# Minibinder design against a PPOX class F420-dependent oxidoreductase

The target was a PPOX class F420-dependent oxidoreductase from a Chloroflexota bacterium.

Target sequence: MAETLVSTPTLSLEIRSWLMAELRFPVMATIASDGMPSQSVIWFDLAAGDVVLMNTRVGRIKERHLRRDPRVSLCFEQENDYVTLAGRAELIDDPERGLRDIQALARRYGDDPAAFEGQHRVTILMHVERATRHT

Starting binder sequence: SPTRQSLQMQAIAKAADRLANTPANLEALRQQALVVLEASRDSPDYSPEEIDEFDREIRSARSPKELARVLRRFNQ

Computed backbone of the complex, before any changes:
């Protein structure tokens, strides 16, 4: 049946539309070795399904945290409107893809992709397990 | 801390996108960014070479828009 082919996505159409309505700069939280949260600002894009695409330079603190503990959350703030996402990161150990993905993010955010040439990059795929819009 | 520098740099980039493009505004934002950059020198996230590259780019930015672009890249 047609209904049985439709999954119920964690990223609803409302939340996906809100996330993509403008360029956003979420705060990402990762888990440090002592169990304390660590936070930084990061570029994002939406991939197919319930996946948020991010990217970091090899050796960054956030990469080391995510390799040890894949739990990750993102907070997107816009005045009285907030979206929070929680899930688990999958790190893609493919340097060619890592470079292509940061260059695509750079284009999305209005930066020159050439600025990233020569960098060793890792793509972060966040598989979203919970999405909440707070009003 | 690395969280503080990350958030401070993003806030300066946001201000650069919104403030009027005047020499006084550009110089004020540049100096704020350089202070945050120097605080990041103690961070394990950035090599001295990366810090020096950002220092040169921040000093050479000719408009708030160019500065904002450099500062947004800092977190990447």
């Amino acid at each position: 049946m047609a209904e049985t082919l439709v999954s119920t996505p964690t990223l609803s159409l409302e939340i996906r539309s809100w996330l993509m309505a403008e360029l956003r700069f979420p705060v990402m939280a990762t888990i440090a070795s002592d169990g304390m949260p660590s936070q930084s600002v990061i570029w994002f894009d939406l991939a197919a399904g319930d996946v948020v695409l991010m990217n970091t330079r090899v050796g960054r603190i956030k990469e080391r945290h995510l390799r040890r503990d894949p739990r990750v959350s993102l907070c997107f703030e816009q005045e009285n409107d907030y979206v929070t996402l929680a899930g688990r990161a999958e790190l893609i150990d493919d340097p060619e893809r890592g470079l292509r993905d940061i260059q695509a993010l750079a284009r999305r955010y209005g930066d020159d992709p050439a600025a990233f040439e020569g960098q060793h990059r890792v793509t972060i795929l966040m598989h979203v397990e919970r999405a909440t819009r707070h009003t | 801390s690395p969280t503080r520098q990350s958030l401070q740099m993003q806030a300066i980039a946001k201000a650069a996108d919104r403030l009027a493009n005047t020499p006084a505004n550009l110089e004020a934002l540049r100096q704020q960014a350089l202070v945050v950059l120097e605080a990041s020198r103690d961070s394990p996230d950035y090599s001295p070479e990366e810090i020096d590259e950002f220092d040169r780019e921040i000093r050479s930015a000719r408009s708030p828009k160019e500065l904002a672009r450099v500062l947004r890249r800092f977190n990447q």

All structures, and all verdicts on whether a mutation strengthened, weakened or maintained binding, were computed rather than measured.

Round 1. The binder mutations p.Arg73Ile + p.Gln76Leu came out far behind the starting design in the prediction. Binder Arg73 had formed a salt bridge with target Asp111 and rested against Ala115 and Phe116, while the binder's terminal Gln76 had hydrogen bonded to the backbone of target Trp43. Neither aliphatic replacement could supply those polar side-chain interactions, which may explain why the mutant could not be placed reliably on the target.

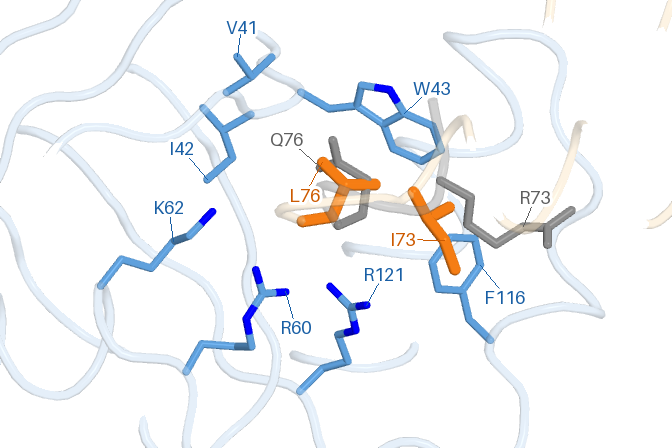
Binder p.Arg73Ile + p.Gln76Leu near target Trp43, Phe116 and Arg121, with old side chains gray, new ones orange and target residues blue. Each close-up shows one of several predicted models, with close polar atoms joined by dashes; some don't hold up in repeat predictions, and the text doesn't count them.

Round 2. With p.Asp45Leu + p.Tyr46Asp + p.Arg72Lys + p.Asn75Glu, the design fell far behind the incumbent, still the starting sequence, in the prediction. In the binder's loop, Asp46 gained a salt bridge to target Arg60, but Leu45 lost the hydrogen bonds to target Arg60 and Ile61. The binder's first helix also lost its bonds to the target backbone at Gln39 and Val41. These losses probably outweighed the new charge pair.

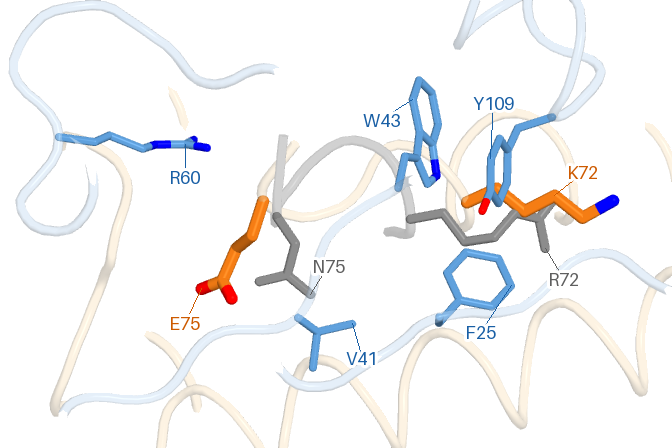
Binder p.Arg72Lys + p.Asn75Glu beside target Phe25, Val41, Trp43 and Arg60.

Round 3. The prediction put p.Thr3Asn + p.Asp45Tyr + p.Glu50Gln + p.Arg73Trp far behind, and no dependable complex emerged. The set removed the charges that had paired binder Glu50 with target Arg57 and Arg60, and binder Arg73 with target Asp111. It also replaced the side chains bonded to the target backbone at Gln39 and Ile61, so no single cause could be picked out.

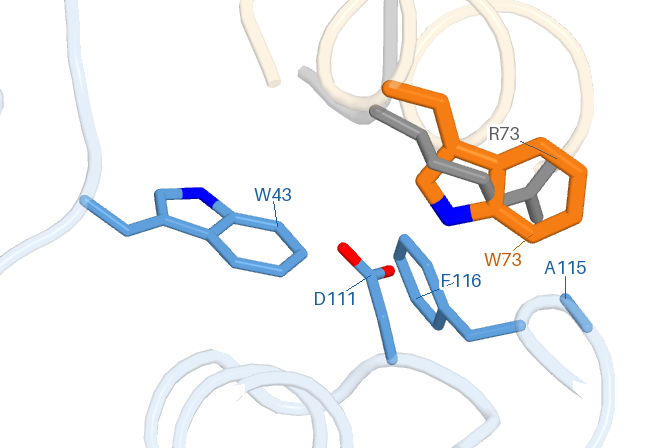
Binder p.Arg73Trp with target Trp43, Asp111, Ala115 and Phe116.

Round 4. The pair p.Asp45Asn + p.Arg69Asn came out ahead in the prediction and became the incumbent. Binder Asn45, close to aspartate in shape, kept the loop's hydrogen bonds to target Arg60 and Ile61. In the binder's fourth helix, Asn69 lay against target Asp111 as the arginine had. Binder Arg73 added packing against that aspartate, and the backbone of binder Asn75 gained a hydrogen bond to target Lys62. The benefit may thus have been indirect, and neither mutation could be credited alone.

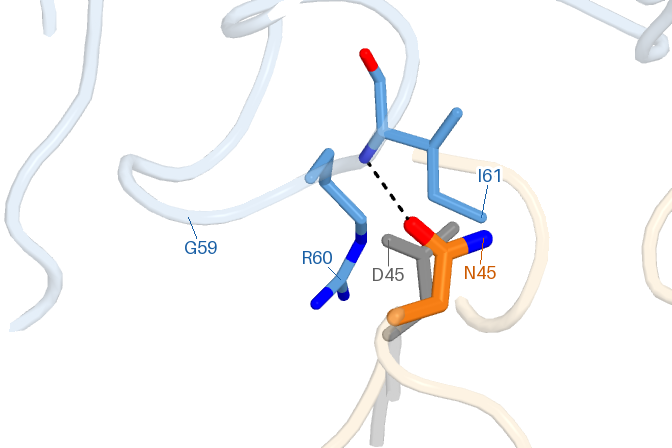
Binder p.Asp45Asn next to target Gly59, Arg60 and Ile61.

Round 5. A design carrying p.Thr3Ser + p.Arg72His finished behind the new incumbent in the prediction. Binder Ser3 retained a hydroxyl and the hydrogen bond to the backbone of target Gln39. Binder His72 lay against target Phe25 and Trp43, just as Arg72 had. The contacts did not explain the decline.

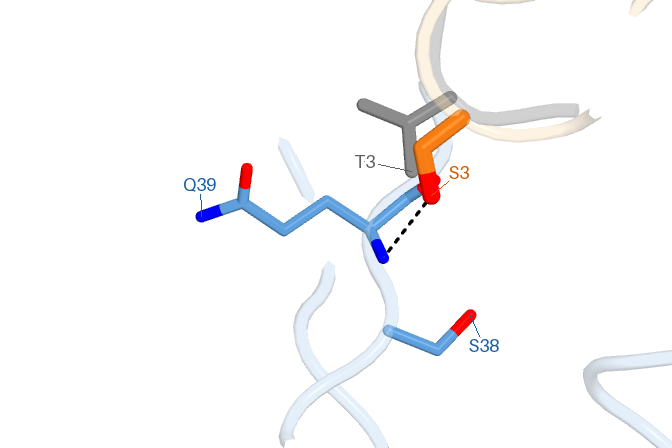
Binder p.Thr3Ser beside target Ser38 and Gln39.

Round 6. The combination p.Thr3Ser + p.Lys65Gln came out about level in the prediction and was not kept. Binder Ser3 again preserved the contacts with target Gln39. Binder Lys65 had only grazed target Gly110, so little was lost when glutamine found no lasting partner. Since serine appeared tolerated here, p.Arg72His was the likelier source of the setback in round 5.

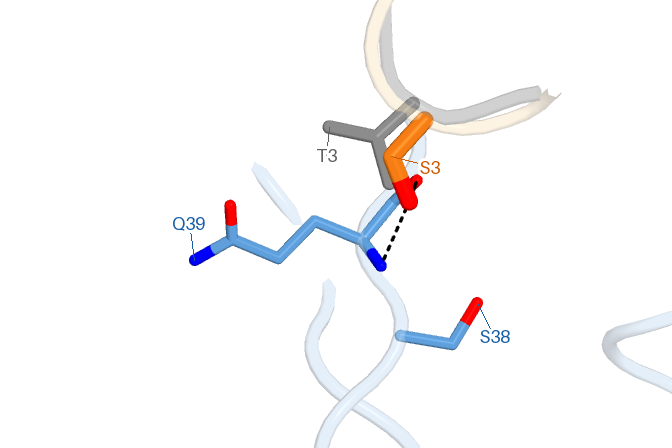
Target Ser38 and Gln39 alongside binder p.Thr3Ser.

Round 7. With p.Pro2Ala + p.Thr3Ser + p.Gln10His + p.Tyr46His, the design moved ahead in the prediction, and all four mutations were carried forward. Binder Ser3 still bonded to target Gln39, binder His10 took over the packing against target Phe25 and Val41, and binder His46 stayed against target Arg60. Binder Ala2 only brushed target Ile61, where proline had packed, and binder Asn45 stopped packing against target Arg60 while keeping its hydrogen bonds. Histidine's flat, polar ring may suit both its sites, but the contacts offered no clear reason for the gain.

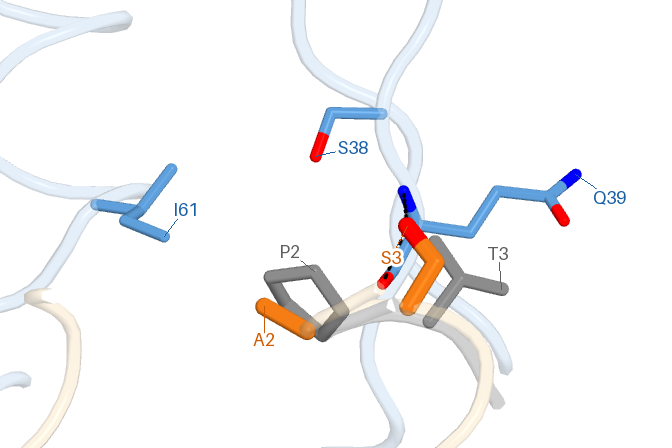
Binder p.Pro2Ala + p.Thr3Ser with target Ser38, Gln39 and Ile61.

Round 8. The mutations p.Arg72Ile + p.Gln76Tyr landed far behind in the prediction. Binder residue 72 switched from target Phe25 to Trp43. Binder Tyr76 spread over target Val41, Ile42 and Trp43 but lacked glutamine's hydrogen bond to the Trp43 backbone, and binder Arg73 lost its salt bridge to target Asp111. Broader hydrophobic contact apparently did not make up for those polar interactions.

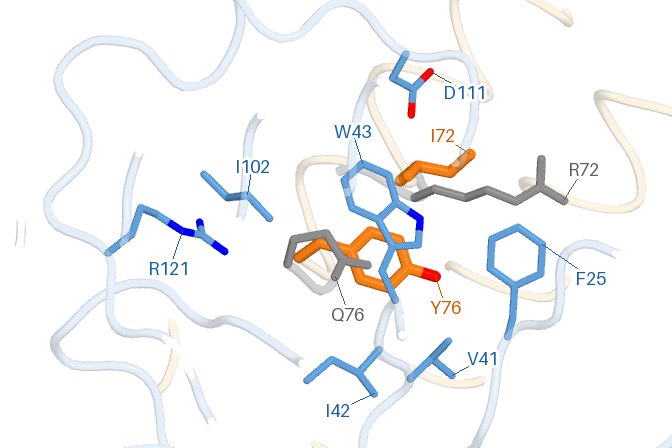
Binder p.Arg72Ile + p.Gln76Tyr among target Phe25, Val41, Ile42 and Trp43.

Round 9. For p.Pro44Phe + p.Arg72Asp + p.Arg73Phe + p.Asn75Ala, the predicted result was far behind the incumbent, with no trustworthy binding geometry. Binder Pro44 had sat against target Ile61, and the other three positions had held the fourth helix against target Phe25, Val41 and the surface around Asp111. Removing both arginines and adding a carboxylate plausibly made that helix a poor match for the target's aspartate.

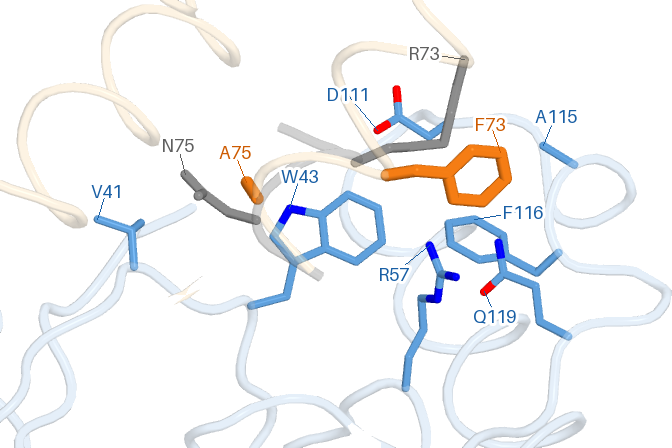
Binder p.Arg73Phe + p.Asn75Ala near target Val41, Asp111, Ala115 and Phe116.

Round 10. The reversions p.Ser3Thr + p.His10Gln + p.Asn45Asp + p.His46Tyr came out behind in the prediction. Each restored residue kept the same target partners, and binder Asp45 regained packing against target Arg60. Elsewhere, the backbone of binder Asn75 lost its hydrogen bond to target Lys62, suggesting that similar local contacts could conceal a less favorable overall fit.

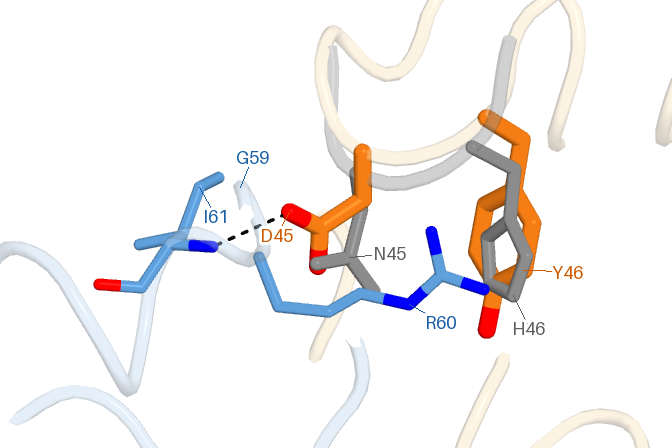
Binder p.Asn45Asp + p.His46Tyr beside target Gly59, Arg60 and Ile61.

Round 11. The prediction placed p.His46Leu + p.Asn69Gln behind the incumbent. Binder Leu46 still leaned on target Arg60, but the backbone of binder Asn45 lost its hydrogen bond to that arginine. The longer binder Gln69 exchanged packing against target Asp111 for a bond to the Gly110 backbone. New backbone bonds from binder Pro44 and Phe74, to target Arg64 and Arg60 respectively, seemingly did not compensate.

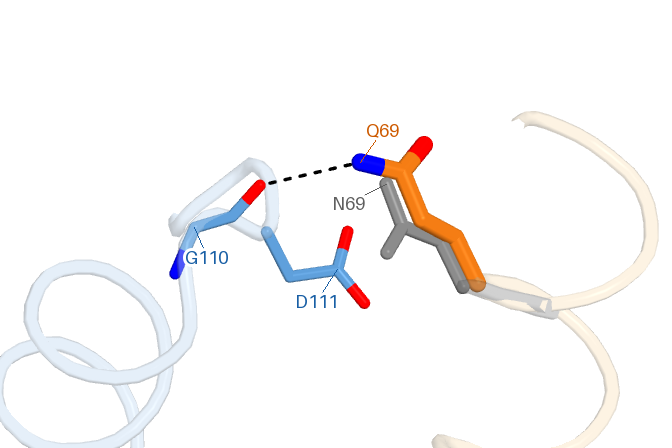
Binder p.Asn69Gln with target Gly110 and Asp111.

Round 12. Introducing p.Leu7Phe + p.Pro44Ala + p.Arg72Glu + p.Gln76Trp left the design far behind in the prediction. Binder Trp76 covered a broad hydrophobic patch but gave up the bond to the target's Trp43 backbone, and binder Glu72 brought a negative charge close to target Asp111. The binder shifted, gaining salt bridges elsewhere while its Ser3 and Ser6 lost contact with target Gln39 and Ser40. Added bulk and charge repulsion may both have displaced it.

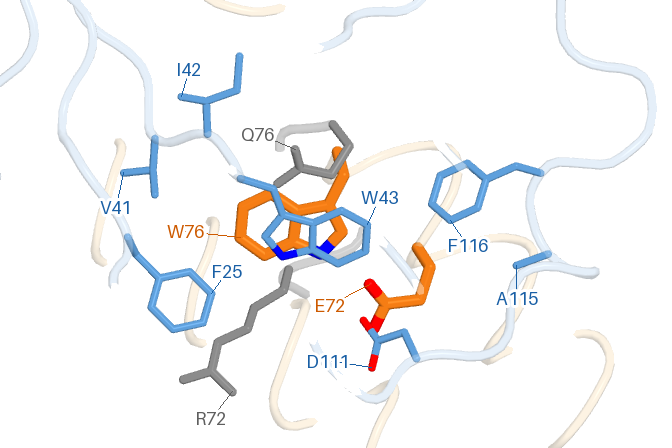
Binder p.Arg72Glu + p.Gln76Trp among target Phe25, Trp43, Asp111 and Phe116.

Round 13. The set p.Ser43Leu + p.Glu50Tyr + p.Lys65Phe + p.Arg72Leu trailed far behind in the prediction. In the binder's third helix, Tyr50 packed against target Arg57 and hydrogen bonded to Arg60, but the neutral ring could not reproduce glutamate's salt bridges, a likely cost. Binder Leu72 kept contact with target Phe25, whereas binder Leu43 and Phe65 found no stable partners. The bond to target Lys62 was also lost.

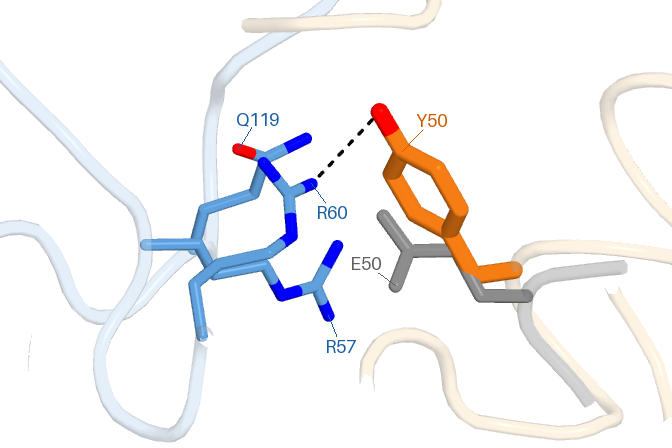
Binder p.Glu50Tyr near target Arg57, Arg60 and Gln119.

Round 14. Applied alone, p.Asn45Asp + p.His46Tyr came out behind in the prediction. As in round 10, the binder's loop kept its contacts with target Arg60 and Ile61, while binder Asn75 lost its backbone bond to target Lys62. This supported the binder's Asn45 and His46 as a pair, without separating their contributions. A negative charge near a target arginine was evidently no guarantee of improvement.

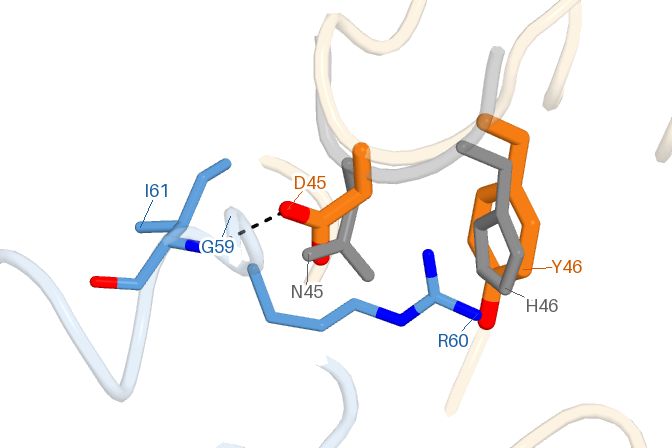
Target Gly59, Arg60 and Ile61 with binder p.Asn45Asp + p.His46Tyr.

Round 15. With p.Glu50Arg + p.Arg72Gln, the design dropped far behind in the prediction. Binder Arg50 placed a positive charge beside target Arg57, where glutamate had bridged both Arg57 and Arg60. Binder Gln72 still touched target Phe25. Turning attraction into repulsion was the most plausible cause, although the accompanying mutation and the lost bond to target Lys62 could have contributed.

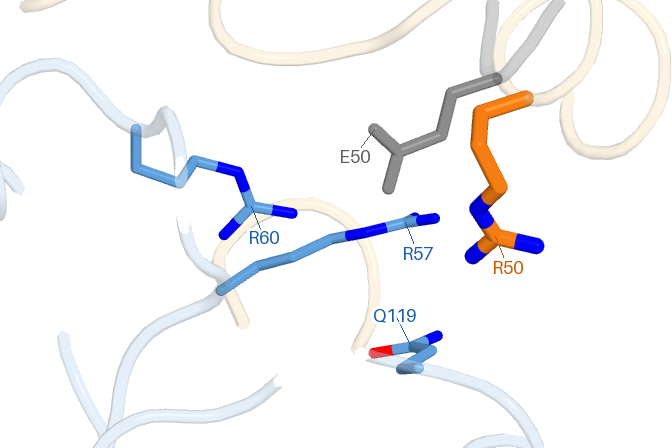
Binder p.Glu50Arg beside target Arg57, Arg60 and Gln119.

Round 16. The mutations p.Ala2Pro + p.Asn69Asp + p.Arg72Val + p.Gln76Met ended far behind in the prediction. Binder Pro2 recovered its packing against target Ile61, but binder Asp69 kept only marginal contact with target Asp111, perhaps because both were acidic. Binder Val72 left target Phe25 for Trp43. Binder Met76 lay against target Ile42 and Trp43 without glutamine's side-chain hydrogen bond, echoing the trade in round 8.

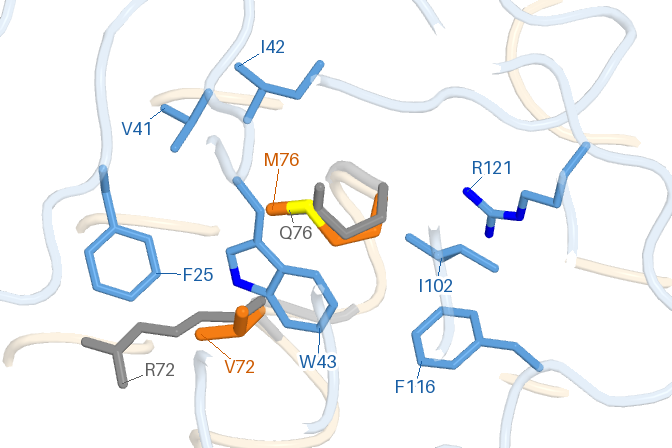
Binder p.Arg72Val + p.Gln76Met near target Phe25, Ile42, Trp43 and Arg121.

Round 17. The prediction set p.Lys14Asp + p.Ser43His + p.Glu50Tyr + p.Arg73His far behind, and the binder's placement was uncertain. Binder Lys14 and Ser43 had been peripheral, only skimming target Glu77 and Ile61. The damage more probably came from replacing binder Glu50 and Arg73, whose salt bridges neither tyrosine nor a mostly neutral histidine would be expected to maintain.

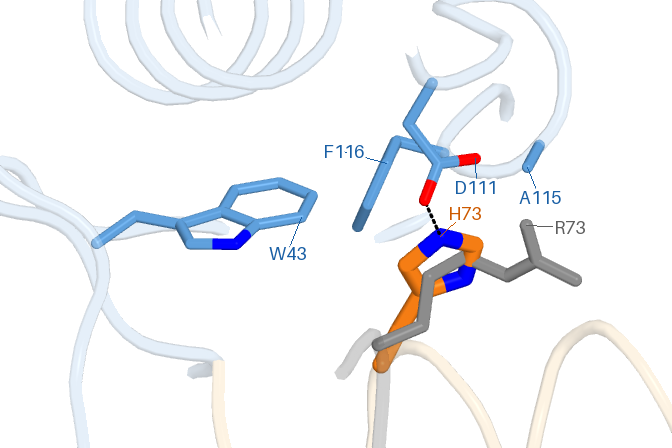
Binder p.Arg73His with target Trp43, Asp111, Ala115 and Phe116.

Round 18. The pair p.Leu7Gly + p.Asn45Tyr came out far behind in the prediction. Binder Tyr45 still packed against target Ile61 and found a hydrogen bond to Ser38, but lost asparagine's bonds to the target's Arg60 and Ile61. Binder Leu7 had made only faint contact with target Gln39 and Val41, and Gly7 made no lasting contact. Glycine may also have destabilized the first helix, so either mutation could have been responsible.

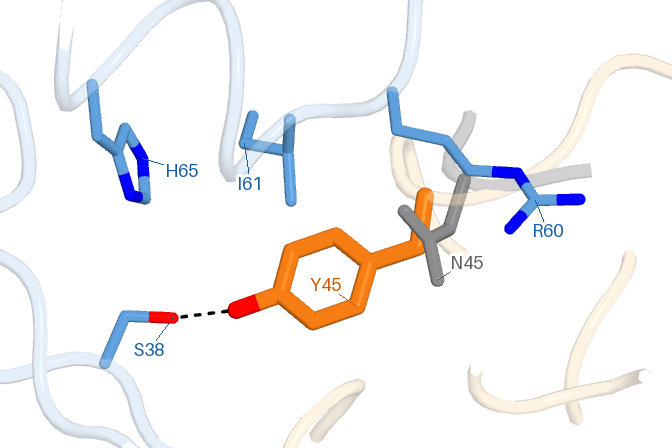
Binder p.Asn45Tyr among target Ser38, Arg60, Ile61 and His65.

The best design overall was the incumbent from round 7, which came out ahead of the start in the prediction and had a confidently modelled interface. It carried p.Pro2Ala + p.Thr3Ser + p.Gln10His + p.Asp45Asn + p.Tyr46His + p.Arg69Asn.

Final binder sequence: SASRQSLQMHAIAKAADRLANTPANLEALRQQALVVLEASRDSPNHSPEEIDEFDREIRSARSPKELANVLRRFNQ

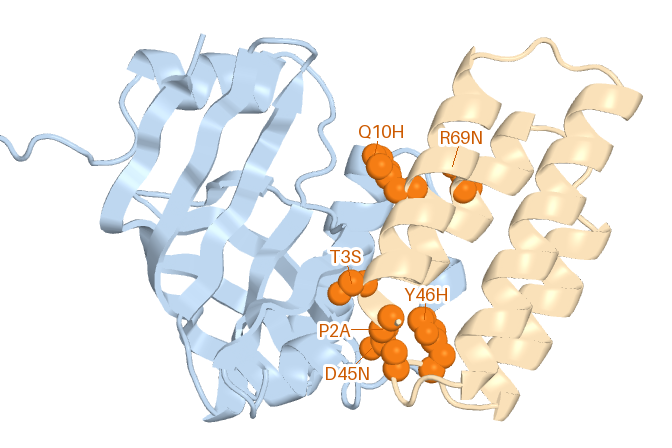
The whole final complex, with the target pale blue, the binder pale orange and side chains that differ from the start as orange spheres.

Against this target, the predictions favored a binder with two charged anchors: Glu50 facing target Arg57 and Arg60, and Arg73 pairing with target Asp111 while resting on Ala115 and Phe116. Every design that replaced binder Arg73 lacked a reliable placement, although each also carried other mutations. The predictions likewise favored polar side chains that could bond to the target's backbone: binder Ser3 to target Gln39, Ser6 to Val41, Asn45 to Ile61 and Gln76 to Trp43.

Around these, the preferred packing came from binder His10, Arg72 and Asn75 on the target's Phe25 and Val41 surface, binder Pro44 and His46 against target Ile61 and Arg60, and a short neutral amide at binder position 69 beside target Asp111. The changes to avoid, as inferred from combined mutations, were removing or reversing either anchor's charge, replacing binder Arg72, placing acids near target Asp111, and trading the hydrogen bonds at binder positions 45 and 76 for hydrophobic bulk.